The target is the bacterial AmmeMemoRadiSam system protein A, or possibly one domain of it: MKGNSPHVKWAWTVLESFIIQGVYPDIPGSLSTELTSKKAGCFVTLHKKNGDLRGCIGTILPTKDTLAEEIRDNAIAAATRDPRFHPLSKEELNDIIISIDVLSEPHECSVDDLDPIKYGVIVEKGWRRGVLLPNLSEVDTIEKQLKIALMKAGISPDEDYKIYRFTAKRYY

The starting design is a 74-residue minibinder: MIRLKVEAEANQEEMDKFMEKLIELLKEFFEKLKELGFDELIVEFKLYVDGKLRAFELIFNDRGLRPREYPDLR

Backbone model:
């Protein structure tokens, strides 16, 4: 069972090719035009079937010409370069579920423009950055959303920092 | 493509100074890499700031400088 969306199906193809065979797959001509004609940042998330997080890496702004390429690189990164986890083994592939968030372009905003259900948030000061996706469990107030994002970034609430918001559409 | 890995440890003030300068120098370095025919530089950061890990990547290519990172998914 390899997901319902072309996004997640493509991510599975990438991971099976990379993890099992060591091959960085070319973009097939048969992929949905949604993947091959769209440019966006995305996050690839791996969970174990029991619900535990296994990896999540992504890009806020697109780094590639197509979403297919963005998903390919972020899937590999989520599987092999998330510092919270060891690289995914081929034996683990049977125990994971993939979801993908495709992001809108973020826009600078004020605190009053936030909505933790509708919008993800980015806080930024110089090189320091913290990102939360929208609609996260237990992150139901602007105060909680900002507190967590700032803590992730290592930014004190007393500092001058920039805030951006974005939307994300999740695919399974 | 070049993948560079940077691991460093410092307090917050020292890390801010270091990162500001390093990013400036990495932008200049990428311009030289382009002269050699490379179209992308990826820098993996593992930074321990007062003992707390901050990890992310910076991607330098024709679209500019863009981060790759993990969100807090709790």
């Amino acid at each position: 069972m390899k997901g319902n969306s072309p996004h997640v199906k493509w991510a599975w193809t990438v991971l099976e090719s990379f993890i099992i065979q060591g091959v960085y797959p070319d973009i097939p001509g048969s992929l949905s035009t949604e993947l091959t004609s769209k440019k966006a940042g995305c996050f690839v998330t791996l969970h174990k079937k029991n619900g535990d997080l296994r990896g999540c890496i992504g890009t806020i702004l697109p780094t590639k010409d197509t979403l297919a390429e963005e998903i390919r690189d972020n899937a590999i990164a989520a599987a092999t370069r998330d510092p919270r986890f060891h690289p995914l083994s081929k034996e683990e592939l049977n125990d994971i579920i993939i979801s993908i968030d495709v992001l809108s372009e973020p826009h600078e905003c004020s605190v009053d423009d936030l909505d933790p259900i509708k919008y993800g948030v980015i806080v930024e000061k110089g090189w320091r950055r913290g990102v939360l996706l929208p609609n996260l469990s237990e992150v139901d107030t602007i105060e909680k959303q900002l507190k967590i994002a700032l803590m992730k970034a290592g930014i004190s609430p007393d500092e001058d920092y920039k805030i951006y918001r974005f939307t994300a559409k999740r695919y399974y | 493509m070049i993948r560079l890995k940077v691991e460093a440890e410092a307090n917050q003030e020292e890390m801010d100074k270091f990162m500001e300068k390093l990013i400036e120098l990495l932008k200049e370095f990428f311009e030289k890499l382009k002269e050699l025919g490379f179209d992308e530089l990826i820098v993996e950061f593992k930074l321990y700031v007062d003992g707390k890990l901050r990890a992310f990547e910076l991607i330098f290519n024709d679209r500019g400088l863009r981060p790759r990172e993990y969100p807090d998914l709790r």

The binder's fourth strand runs along the target strand containing Ile57, Gly58 and Thr59. Around it lie the target's Lys39, Thr63 and Lys64, its Arg81 and Pro83, and its Trp127, Arg128 and Arg129. All structures and effects on binding here are computed, not measured. Each step modifies the template, the best design so far.

Step 1 is D16E+A55F. Binder Asp16, in the first helix, hydrogen-bonds to target Trp127 and ion-pairs with Arg128; third-strand Ala55 grazes target Pro83. The predicted verdict is roughly neutral. Glutamate keeps both bonds and phenylalanine rests on Pro83, but binder Gln12 leaves Arg128. The template stays.

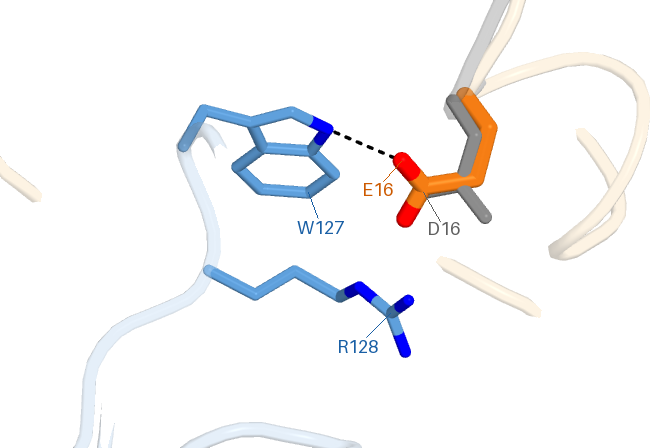
D16E beside target Trp127 and Arg128, with the old side chain gray, the new orange and target residues blue. Here and below, any dashes link polar atoms that lie close in one sampled model; the discussion ignores those that don't recur across predictions.

Step 2, D16E+F56Y, also changes third-strand Phe56, which lies against target Trp127. With this pair in the binder, predicted affinity falls. Glu16 keeps both bonds and tyrosine still meets Trp127. Given step 1, the added hydroxyl is suspect, though the contacts show no cause.

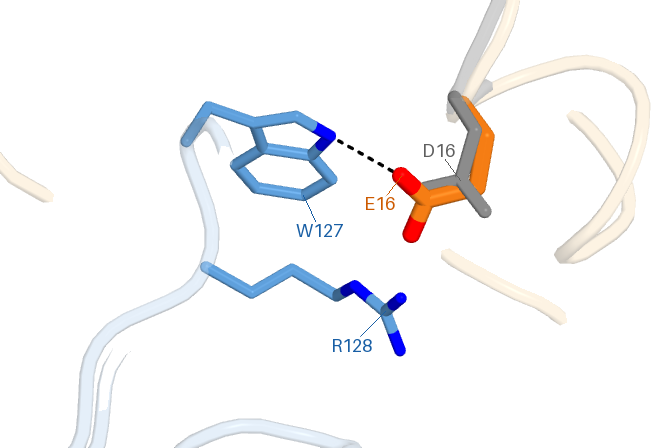
D16E with target Trp127 and Arg128.

Step 3, F56G+R63Y, changes Phe56 again, along with loop residue Arg63, which contacts target Thr63, Lys64 and Asp65 but sits near the like-charged Lys39. This variant is predicted to bind better and becomes the template. Gly56 makes no steady contact, while Tyr63 hydrogen-bonds to Lys39 and Asp65. Relief of charge repulsion may help, although neither replacement is tested alone.

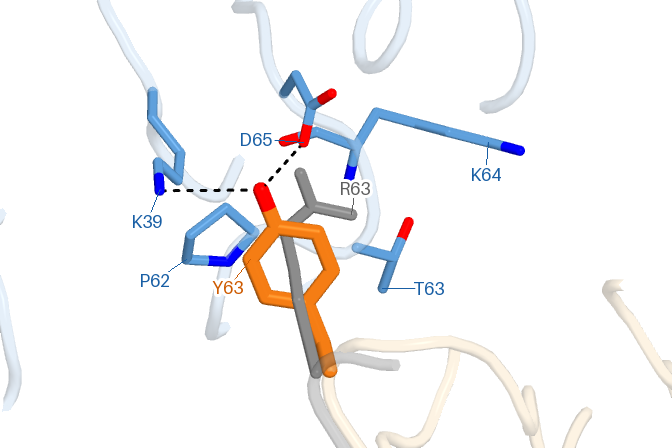
R63Y with target Lys39, Thr63, Lys64 and Asp65.

Step 4 is E44R+E69K. Second-strand Glu44 skims target Arg81; fourth-strand Glu69 ion-pairs with target Arg129 and lies against Phe43, Ile60 and Val131. Introducing both is expected to lower binding sharply. Lys69 keeps a backbone bond to target Gly58 but loses that packing and ion pair. Both new positive charges approach target arginines, which probably repel them.

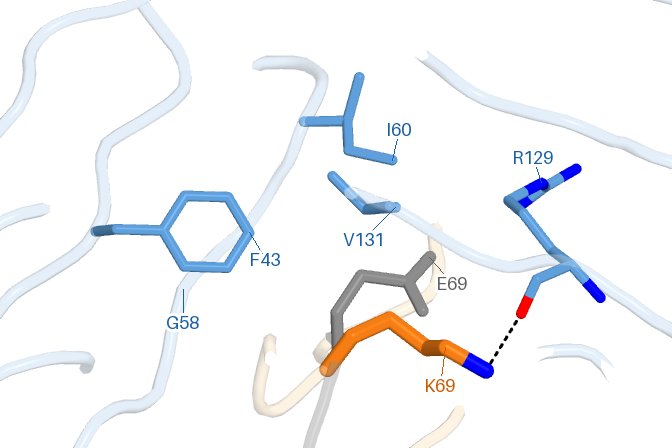
E69K with target Phe43, Gly58, Ile60, Arg129 and Val131.

Step 5, I23V+E44I, alters helical Ile23 and Glu44, which only brush target Trp127 and Arg81, respectively. The resulting sequence binds with about the same modelled tightness, and the template stays. Val23 loses contact and Ile44 remains marginal, suggesting that both positions are peripheral.

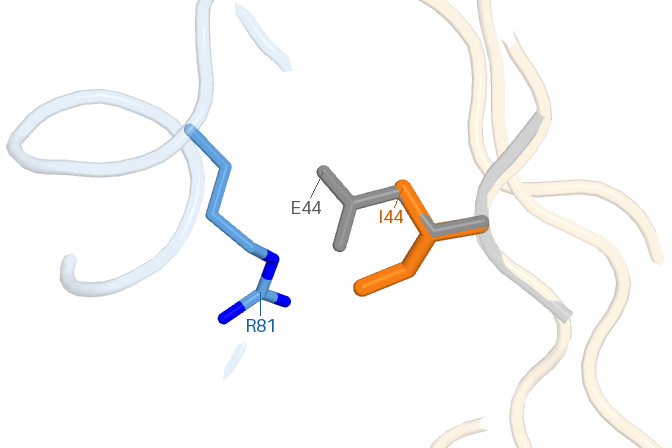
E44I with target Arg81.

Step 6 is Y63E+R68K. Binder Tyr63 bridges target Lys39 and Asp65; fourth-strand Arg68 lies across target Ile57 and Thr59 and hydrogen-bonds to Asn74. The predicted verdict is strongly destabilizing. Lysine preserves those contacts, whereas Glu63 makes only a salt bridge to Lys39. Losing the ring's broad contact is a plausible cause, though lysine may contribute.

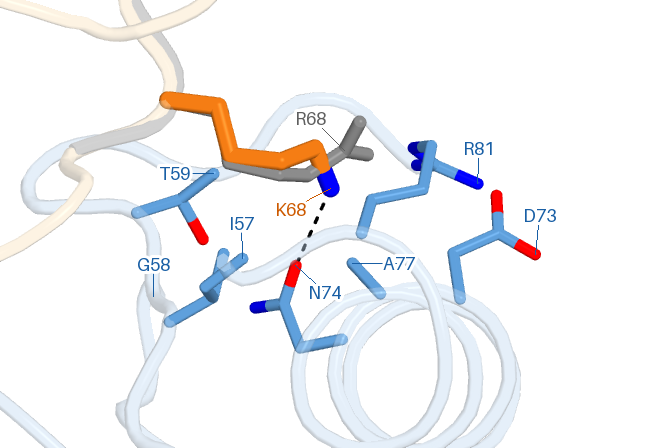
R68K with target Ile57, Thr59, Asn74 and Arg81.

Step 7 is Q12H+N61H+P67E. Helical Gln12 touches target Arg128, loop residue Asn61 bonds to target Thr63's backbone, and fourth-strand Pro67 touches target Arg129. With these replacements, predicted affinity falls steeply. His12 keeps its contact and Glu67 gains a salt bridge, but His61 disengages and binder Asp16 loses its ion pair. The lost polar links may outweigh the new one.

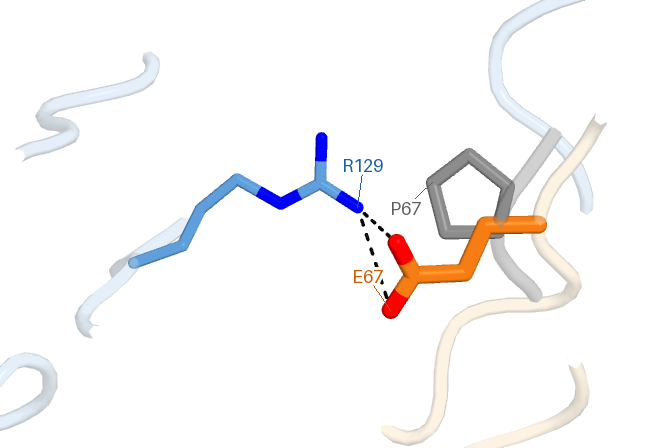
P67E with target Arg129.

Step 8 is Q12Y+M19D+R66V. Besides Gln12, it changes helical Met19, against target Trp127, and fourth-strand Arg66, which contacts target Leu61 and Thr63 and bonds to Pro62's backbone. This variant is predicted to bind much worse. Tyr12 shifts to target Gly154, Val66 cannot make the bond, and Asp19 puts a charge against an aromatic ring. Each could contribute.

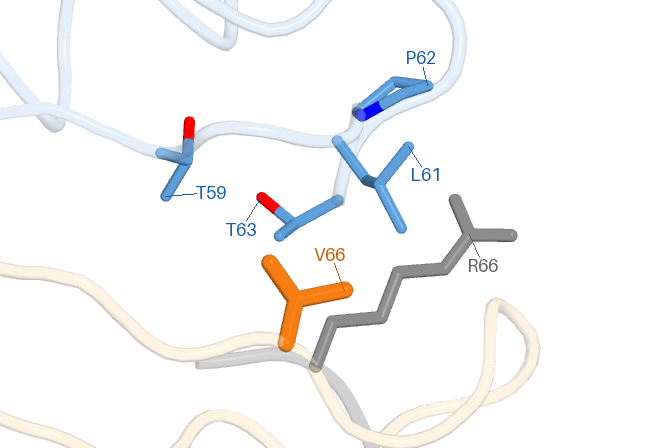
R66V with target Thr59, Leu61, Pro62 and Thr63.

Step 9 is E57N+D72W. Third-strand Glu57 ion-pairs with target Arg81, and loop residue Asp72 touches target Lys152. Introducing the pair is expected to lower binding greatly. Asn57 loses contact, while Trp72 reaches target Thr45, Cys56 and Leu136. The missing ion pair or the ring's bulk may be responsible.

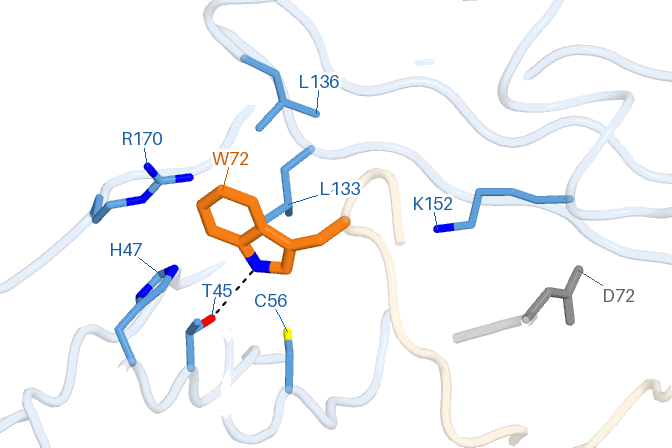
D72W with target Thr45, Cys56, Leu136 and Lys152, the old binder laid onto the new pose.

Step 10, Q12D+A55Y+E69Y, revisits the binder residues beside target Arg128, Pro83 and Arg129, respectively. This sequence is predicted to bind more loosely. Asp12 ion-pairs with Arg128 and Tyr55 bonds to target Arg81's backbone; Tyr69 keeps its nonpolar neighbours but loses the salt bridge. The contacts leave the cause unclear.

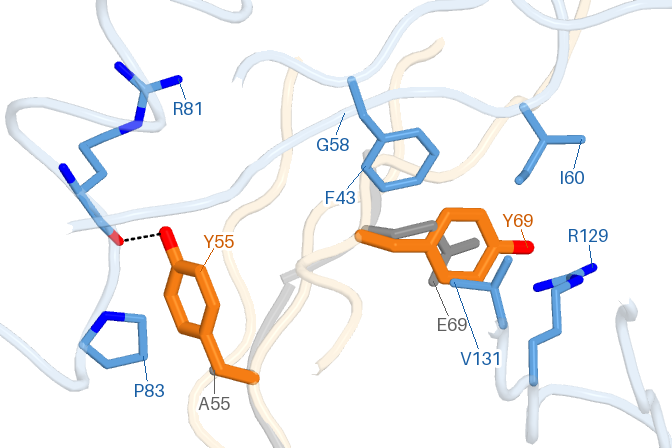
E69Y and A55Y with target Phe43, Ile60, Arg81, Pro83, Arg129 and Val131.

Step 11, E40R+R68I, changes second-strand Glu40, which ion-pairs with target Lys64, and Arg68, the partner of target Asn74. The predicted verdict is heavily destabilizing. Arg40 now faces a like charge, and the shorter Ile68 scarcely reaches the target strand and loses the hydrogen bond. Both changes probably cost something.

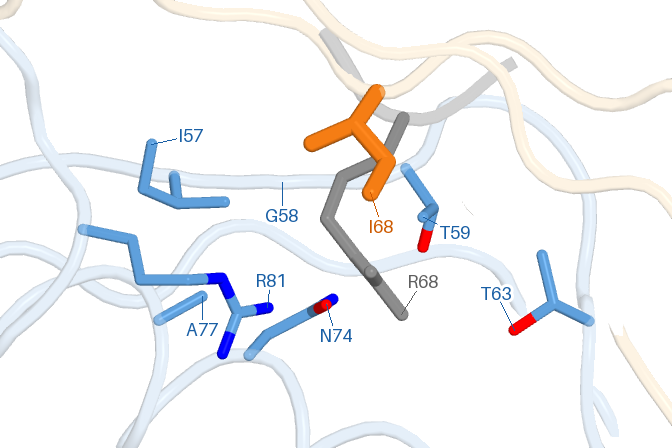
R68I with target Ile57, Gly58, Thr59 and Asn74.

Step 12, E40N+R68E, alters the same partners of target Lys64 and Asn74. With this pair, predicted affinity drops sharply. The binder cannot be placed reliably, so its new contacts are unknown. Neutralizing one charge and reversing another may remove important anchors.

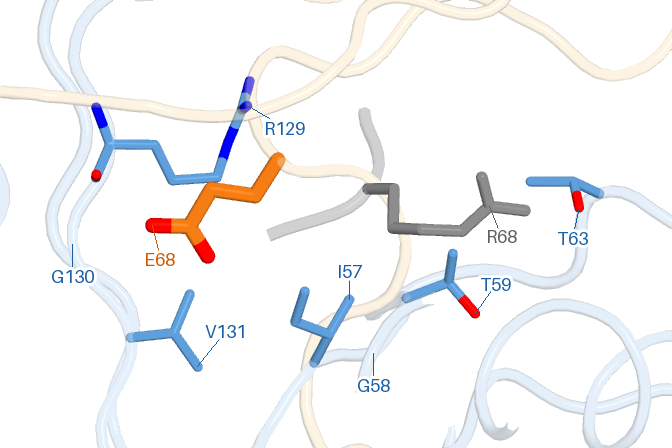
R68E with target Ile57, Gly58 and Thr59, the variant laid onto the earlier design's pose.

Step 13, R54Y+I59L, changes third-strand Arg54, against target Trp127, and Ile59, against target Thr63. This variant is expected to bind far worse. Tyr54 moves to target Gly154, while leucine keeps its contact. Leaving Trp127 may matter, but these small shifts hardly explain so large a drop.

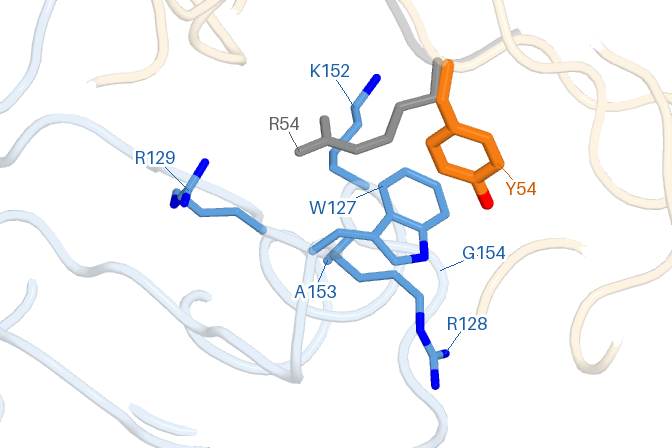
R54Y with target Trp127, Arg128 and Gly154.

Step 14, D16N+R54G+E57N, changes the binder's salt-bridge partners for target Arg128 and Arg81, plus Arg54 beside target Trp127. Introducing all three is predicted to lower binding substantially. Asn16 still bonds to Trp127, but both ion pairs vanish and Gly54 loses contact. As in step 9, binder Glu44 takes up Arg81, apparently without compensating.

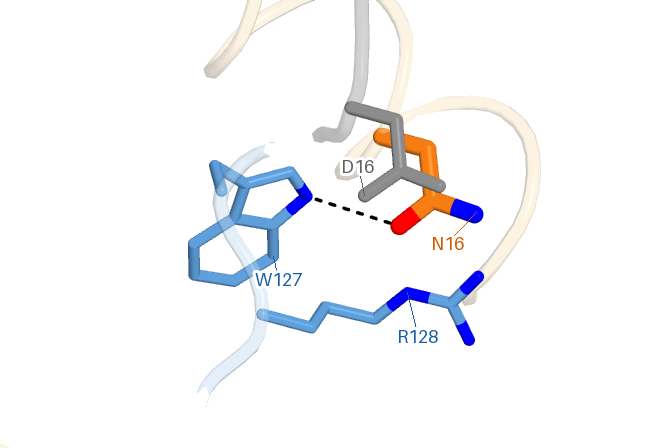
D16N with target Trp127 and Arg128.

Step 15 is I59S+Y63D+Y70T. Binder Ile59 and Tyr63 flank target Thr63; fourth-strand Tyr70 contacts target Ile57, Arg81 and Pro83. This sequence binds much more loosely in the model. Ser59 keeps its contact, Thr70 keeps Ile57 and gains a backbone bond to target Lys152, and Asp63 only ion-pairs with target Lys39. As in step 6, an acid seems a poor substitute for Tyr63.

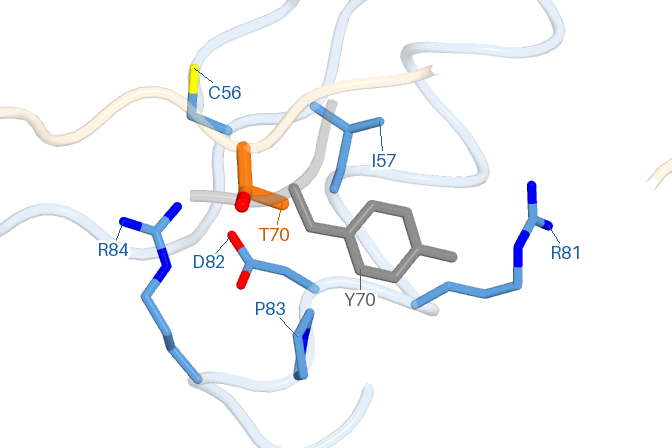
Y70T with target Ile57, Arg81 and Pro83.

Step 16 is P67Y+Y70P+P71S. Binder Pro67 touches target Arg129, Tyr70 hydrogen-bonds to target Arg81, and loop residue Pro71 meets target Asp82 and Arg84. The predicted verdict is stabilizing, making this the template. Tyr67 keeps Arg129, and Pro70 touches only target Ile57. Ser71 meets target Phe43 and hydrogen-bonds to Cys56, Arg84 and Val131. Serine offers a backbone NH and a hydroxyl that proline lacks, a plausible but unisolated source of the gain.

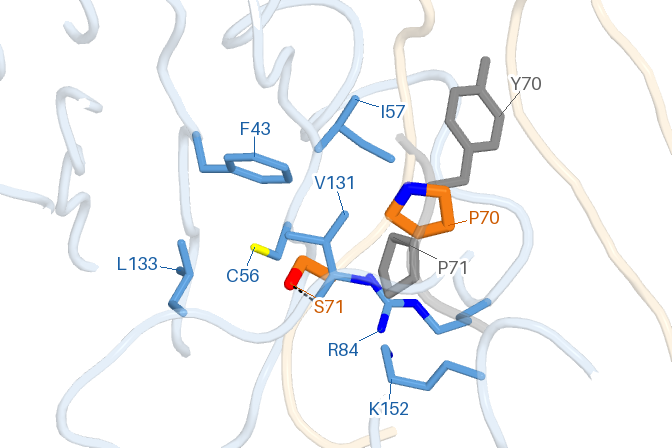
P71S and Y70P with target Phe43, Cys56, Ile57, Arg84 and Val131.

Step 17 is E69I+D72G. Binder Glu69 now contacts target Gly58, Arg129 and Val131, while Asp72 lies against target Leu53 and Cys56 and bonds through its backbone to Lys152. With both replacements, predicted affinity rises, and the variant becomes the template. Ile69 gives up the salt bridge but keeps Gly58 and Val131; Gly72 retains only its backbone bond. Removing charges from largely nonpolar surroundings may explain the gain.

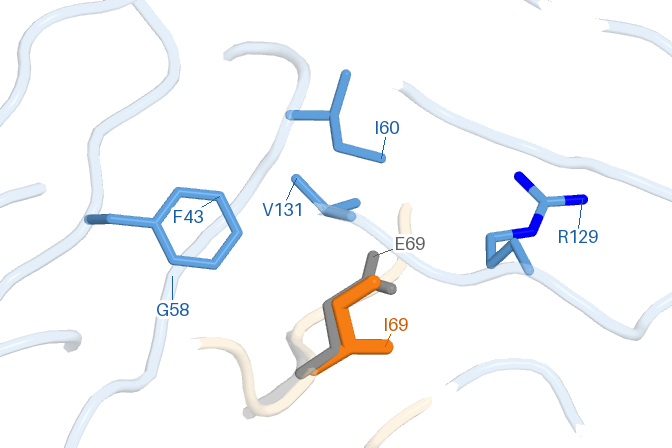
E69I with target Phe43, Gly58, Ile60, Arg129 and Val131.

The best design carries F56G+R63Y+P67Y+E69I+Y70P+P71S+D72G and is predicted to bind far better than the start, with a confidently modelled interface: MIRLKVEAEANQEEMDKFMEKLIELLKEFFEKLKELGFDELIVEFKLYVDGKLRAGELIFNDYGLRYRIPSGLR

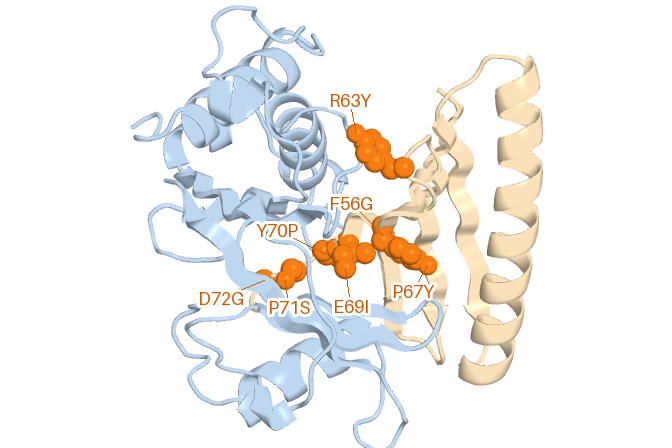
The final complex, with the target pale blue, the binder pale orange and changed side chains as orange spheres.

The predictions favor a binder whose fourth strand and following loop pair with the backbone of target Gly58 and Cys56. Arg68 spans this strand to reach target Asn74. Beyond it, the preferred binder residues are nonpolar Ile69, compact Pro70, hydrogen-bonding Ser71 and minimal Gly72, with Leu73 among the target's aliphatic side chains. Tyrosine suits binder position 63, beside target Lys39 and Asp65, and Asn61 and Arg66 bond to nearby target backbone.

Around this core, the predictions favor acids at binder positions 16, 40 and 57, facing target Arg128, Lys64 and Arg81, and nonpolar residues such as Met19 against target Trp127. They disfavor acids at binder positions 19 and 63, positive charge at 40 or 69, bulk at 72, and replacing Arg68. Because every replacement is tested in combination, these preferences remain inferences.